# Side-chain swaps in a minibinder against a VapC toxin

The target was a bacterial VapC family toxin of a type II toxin-antitoxin system.

Target sequence: MKTIAIDASVVLKWYLDDESHGSEALTLLNSFVANEIELVAPALLEYEVISGLIIAQRRGRIPEPTLADAISAFQALNIRMEDISALGLRILFYSKKYDRSAYDAAYLAVAEQVKADFITADRALYNAVHNDLNWVKLIQA

Starting binder sequence: DIERRIEENEKRLEAFLAIVLRLLKGKAEKSGSDVEDLYERAKKLYNQAKEAIRNGDRDISEFLKEMEAIVSGV

Every structure and binding outcome described here was predicted by computation rather than measured.

## 1. K11E/L23P

The model suggested that K11E/L23P left affinity far lower than before, with no reliable bound arrangement. In the binder's first helix, Lys11 had only grazed target Ala76, whereas Leu23 had rested against target Trp14, Asp17 and Leu26. Proline lacks the amide hydrogen a helix needs, making it the likelier culprit.

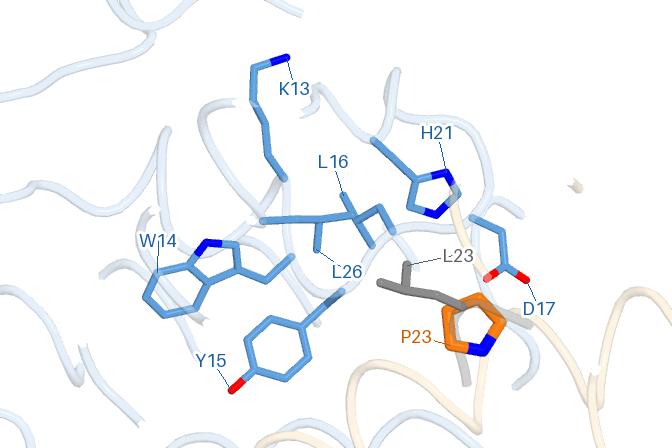
L23P near target Trp14, Asp17 and Leu26, with the old side chain gray, the new one orange and target residues blue. These views use one predicted model apiece and draw its polar contacts as dashes; the text goes by what most predictions agree on, which may be fewer bonds.

## 2. I19W/K65N

For I19W/K65N, predicted affinity worsened sharply, and no dependable complex emerged. Binder Ile19 had nestled among target Trp14, Tyr15 and Leu29, a hydrophobic site probably too cramped for tryptophan. Lys65, in the binder's third helix, had merely brushed target Asn30.

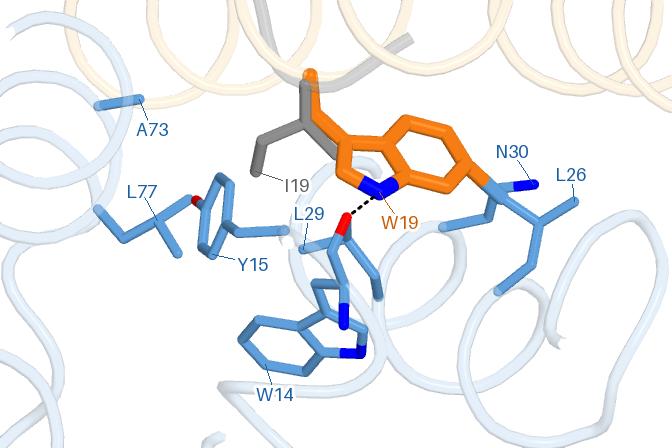
I19W beside target Trp14, Tyr15 and Leu29.

## 3. K11R/L64I

With K11R/L64I, computed affinity fell well below the parent's. Binder position 11 remained marginal. Ile64 kept leucine's backbone hydrogen bond to target Asn30 and its contact with Val33, but traded packing against Ala34 for Asn30. Binder Asn9 also lost its hydrogen bond to target Asn35. These modest shifts did not fully explain the drop.

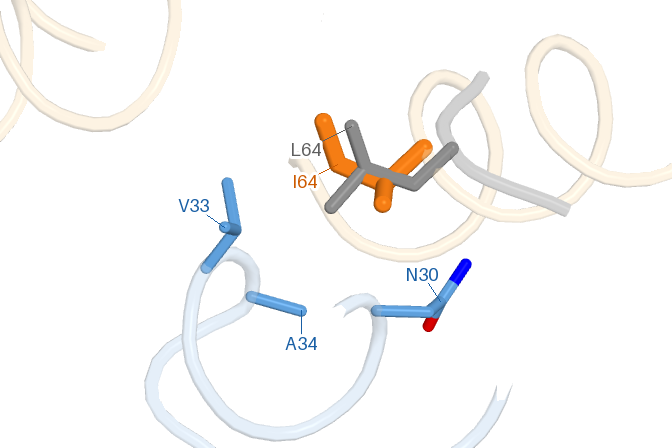
L64I beside target Asn30, Val33 and Ala34.

## 4. A18T/R58T

The swaps A18T/R58T tightened the binder's predicted hold, and this candidate became the parent. Binder Ala18 had scarcely reached target Ala73, while the larger threonine settled against it, plausibly filling a gap. Binder loop position 58 made no lasting target contact before or after, though an indirect contribution remained possible.

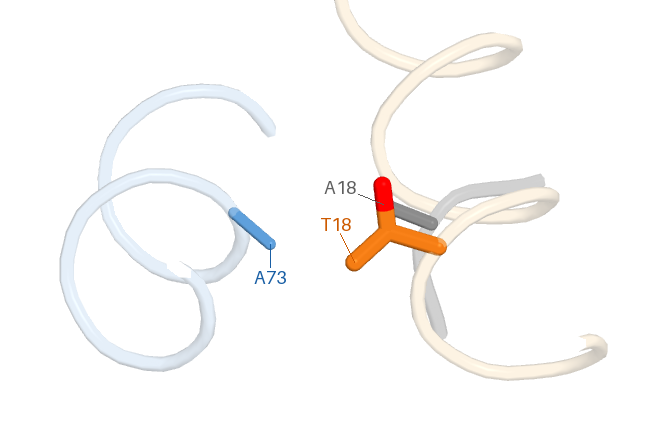
A18T beside target Ala73.

## 5. A15G/E68Q

The A15G/E68Q candidate was expected to bind on par with the parent, which was retained. Removing the methyl group at binder position 15 loosened contact with target Ala73 and Leu77. Binder Gln68 preserved glutamate's hydrogen bonds to target Thr27 and Asn30 and added one to the Ser23 backbone, suggesting that this site did not require a negative charge.

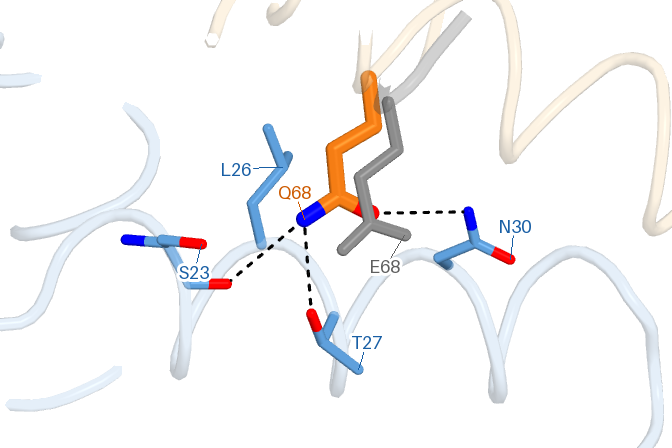
E68Q among target Ser23, Leu26, Thr27 and Asn30.

## 6. R12M/S61V

The model indicated that R12M/S61V left affinity much lower, and it could not place the binder convincingly. Binder Arg12 had lain against target Phe32 and Leu77 while hydrogen-bonding to the backbone of Leu77 and Asn78. Methionine offers a similar hydrophobic reach but cannot donate those bonds, which probably mattered more than replacing peripheral binder Ser61.

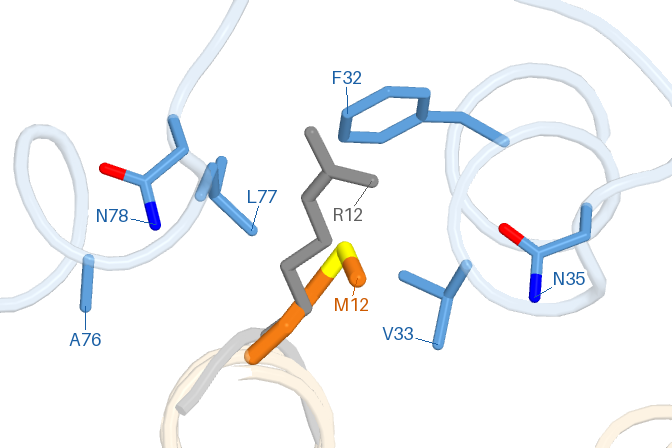
R12M near target Phe32, Leu77 and Asn78.

## 7. A15G/R22I

For A15G/R22I, predicted affinity improved, and both swaps were carried forward. Binder Arg22 had hydrogen-bonded to target Thr66 and the Tyr15 backbone. Isoleucine instead fitted against Tyr15, Thr66, Asp69 and Ala70, while binder Thr18 gained contact with target Asp69 and binder Ile19 with target Ala73.

Compact nonpolar packing apparently suited this patch. Gly15 again made only faint contact and had brought no gain alongside E68Q, pointing to Ile22, although neither swap was tried alone.

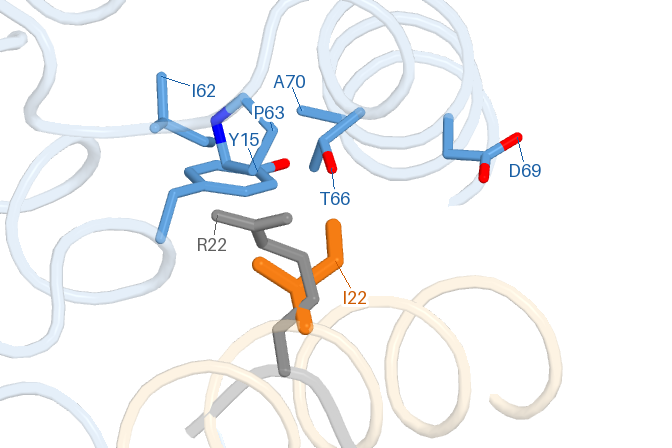
R22I among target Tyr15, Thr66, Asp69 and Ala70.

## 8. F16L/G26R

With F16L/G26R, computed affinity declined from the parent's. Binder Leu16 still met target Leu29 and Val33, though with a smaller side chain than phenylalanine. Binder Gly26 had only skimmed target Asp17, whereas arginine reached target Leu16 and hydrogen-bonded to the backbone of target Arg61. This brought like charges together, and repulsion may have outweighed the new bond.

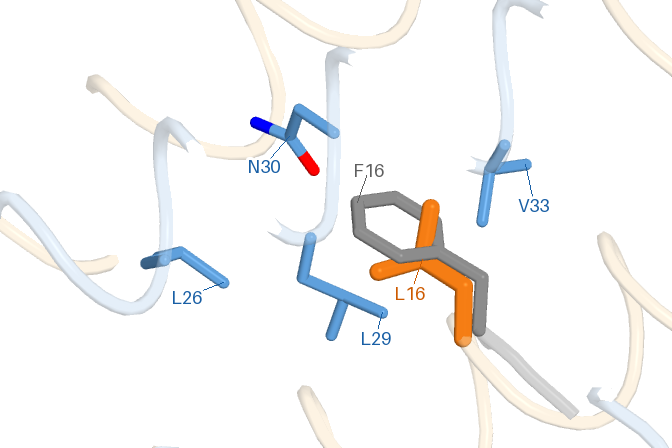
F16L beside target Leu29 and Val33.

## 9. F16W/I22V

The swaps F16W/I22V greatly loosened the predicted hold. Binder Trp16 kept contact with target Leu29 and Val33 and added a hydrogen bond to Asn30, but binder Glu68 lost its packing against target Leu26 and Thr27. The shorter binder Val22 no longer reached target Asp69. Crowding at one position, underfilling at the other, or both could have been responsible.

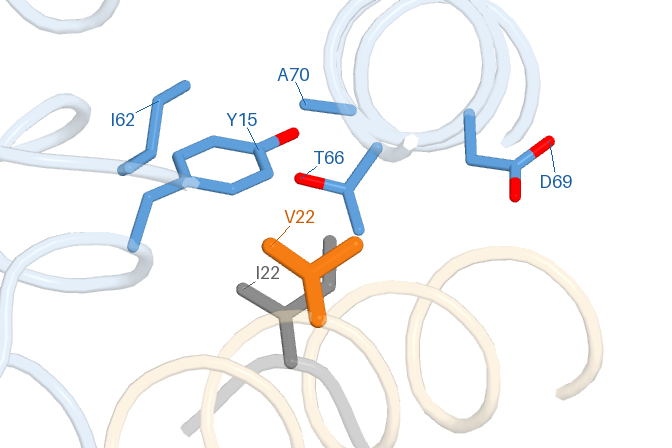
I22V near target Tyr15, Thr66, Asp69 and Ala70.

## 10. E8L/L64N

The E8L/L64N candidate was expected to bind far more weakly than the parent. Binder Leu8 leaned on target Asn78, which glutamate had hardly reached. Binder Asn64, however, gave up leucine's packing against target Val33 and Ala34 and the backbone hydrogen bond to Asn30. A polar amide probably suited that nonpolar patch poorly. Binder Leu23 also slipped from target Trp14 and Tyr15.

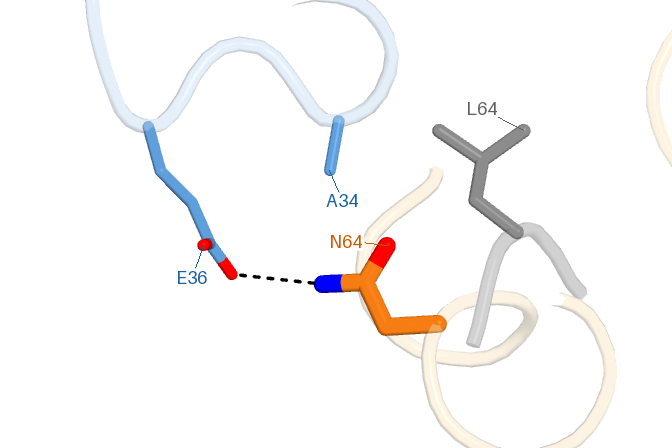
L64N near target Ala34 and Glu36, with the old binder overlaid on the new pose.

## 11. E8L/E68Q

The model suggested that E8L/E68Q left affinity about where it was, so the parent stayed. Binder Leu8 again met target Asn78, and binder Gln68 again bonded to target Ser23, Thr27 and Asn30. The tolerance of Leu8 here implicated L64N in the previous candidate's decline.

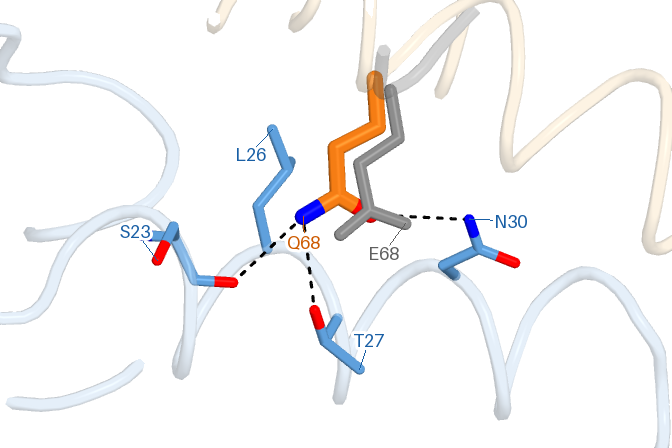
E68Q beside target Ser23, Leu26, Thr27 and Asn30.

## 12. E8R/S61R

For E8R/S61R, predicted affinity was roughly maintained, and neither swap was kept. Binder position 8 still only grazed target Asn78. Binder Arg61 formed a salt bridge with target Glu36, which serine had merely brushed. Such pairs at an interface's edge often add little, because water competes for both charges.

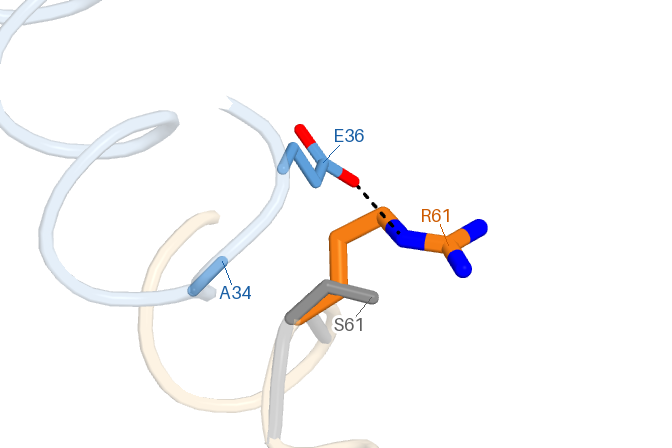
S61R beside target Ala34 and Glu36.

## 13. K11D/F16V

With K11D/F16V, computed affinity dropped far below the parent's. Binder Lys11, which in this parent lay against target Ala76, became a short aspartate that hardly reached it. Binder Val16 retained contact with target Leu29 and Val33 but presumably covered less surface than phenylalanine. Both new residues also favor helices less than those they replaced.

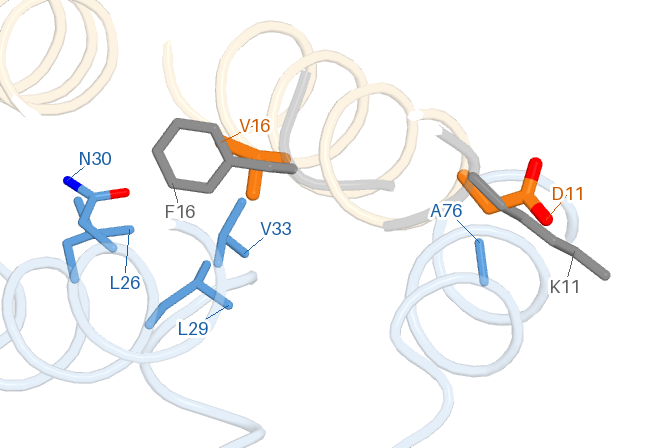
F16V/K11D near target Leu29, Val33 and Ala76.

## 14. E8Q/G15Y

The swaps E8Q/G15Y made the predicted hold much looser. Binder Gln8 lost even the faint contact with target Asn78. Binder Tyr15 pressed against target Ala73, where glycine had sat lightly, and binder Arg12 lost its bonds to the backbone of target Leu77 and Asn78, bonding to Asn35 instead. The ring probably wedged the surfaces apart where alanine and glycine had both fitted.

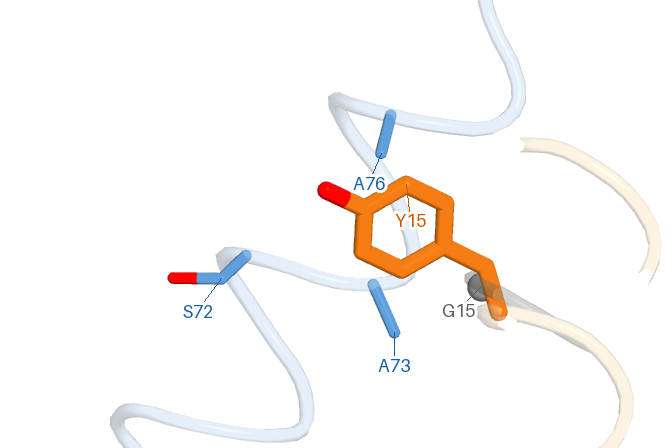
G15Y against target Ser72, Ala73 and Ala76.

## 15. K11L/E68H

The K11L/E68H candidate was expected to bind more weakly than the parent. Binder Leu11 largely lost lysine's contact with target Ala76. Binder His68 hydrogen-bonded to target Ser23 and Asn30 but no longer to Thr27. Nearby, binder Leu64 lost its backbone bond to target Asn30 and binder Val71 left target Leu26, suggesting that the rigid ring disturbed the third helix's seating.

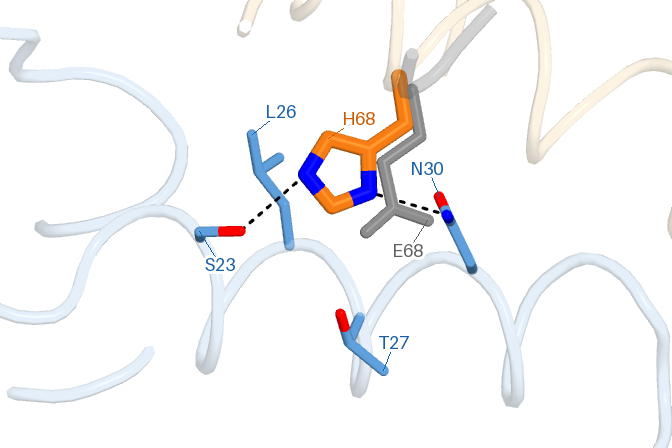
E68H among target Ser23, Leu26, Thr27 and Asn30.

## 16. K65R/E68R

The model indicated that K65R/E68R left affinity far lower than before. Binder Arg65 lost lysine's slight contact with target Asn30. In a shifted pose, binder Arg68 formed a salt bridge with target Glu36, abandoning glutamate's contacts with Leu26, Thr27 and Asn30. Binder Leu64 also lost its backbone bond to target Asn30. The new charge pair apparently could not replace that network.

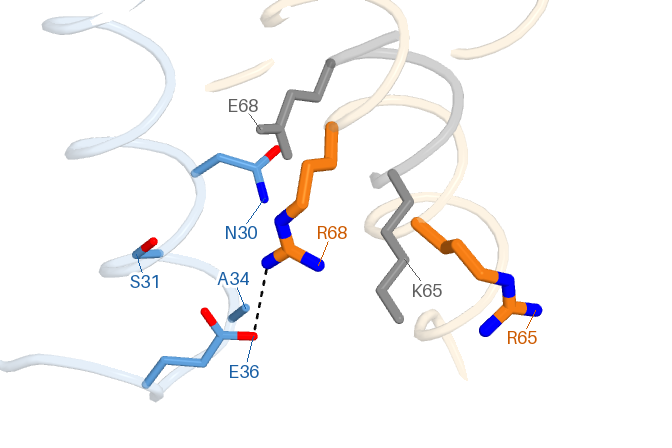
K65R/E68R near target Asn30, Ala34 and Glu36, with the old binder overlaid on the new pose.

## What the predictions favored

The best design was candidate 7, carrying A15G/A18T/R22I/R58T. Its interface was confidently modelled, and its predicted binding was far stronger than the starting design's.

Final binder sequence: DIERRIEENEKRLEGFLTIVLILLKGKAEKSGSDVEDLYERAKKLYNQAKEAIRNGDTDISEFLKEMEAIVSGV

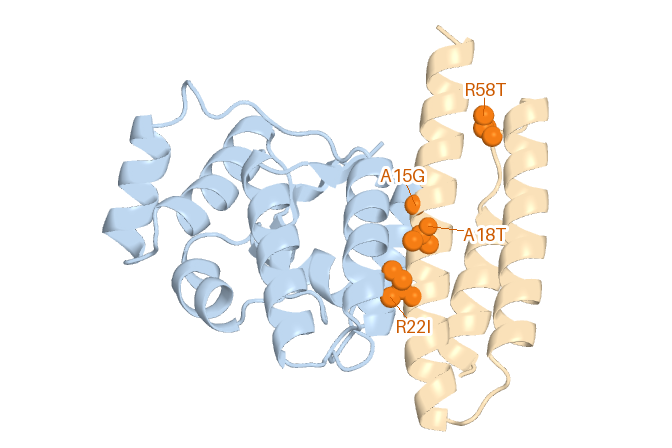
The final complex, with the target pale blue, the binder pale orange and side chains that differ from the start as orange spheres.

Because swaps came in pairs, preferences at single positions remained inferences. Along the binder's first helix, the predictions favored closely fitted hydrophobic side chains: Phe16 against target Leu29 and Val33, and Ile19 and Leu23 around target Trp14 and Tyr15. Both gains involved compact, branched residues, Thr18 and Ile22, facing the target helix from Thr66 to Ala73. Position 15 was best kept small, and Arg12 supplied hydrogen bonds to the backbone of target Leu77 and Asn78. No candidate that replaced binder Lys11 matched its parent.

On the binder's third helix, the predictions favored Leu64 against target Val33 and Ala34, with glutamate or glutamine at position 68 bonding to target Thr27 and Asn30.

They argued against proline within the first helix, bulky rings at binder positions 15 and 19, resizing Phe16, a polar residue at 64, histidine or arginine at 68, and positive charge near target Arg61. Extra peripheral contacts with target Glu36 or Asn78 brought no predicted gain.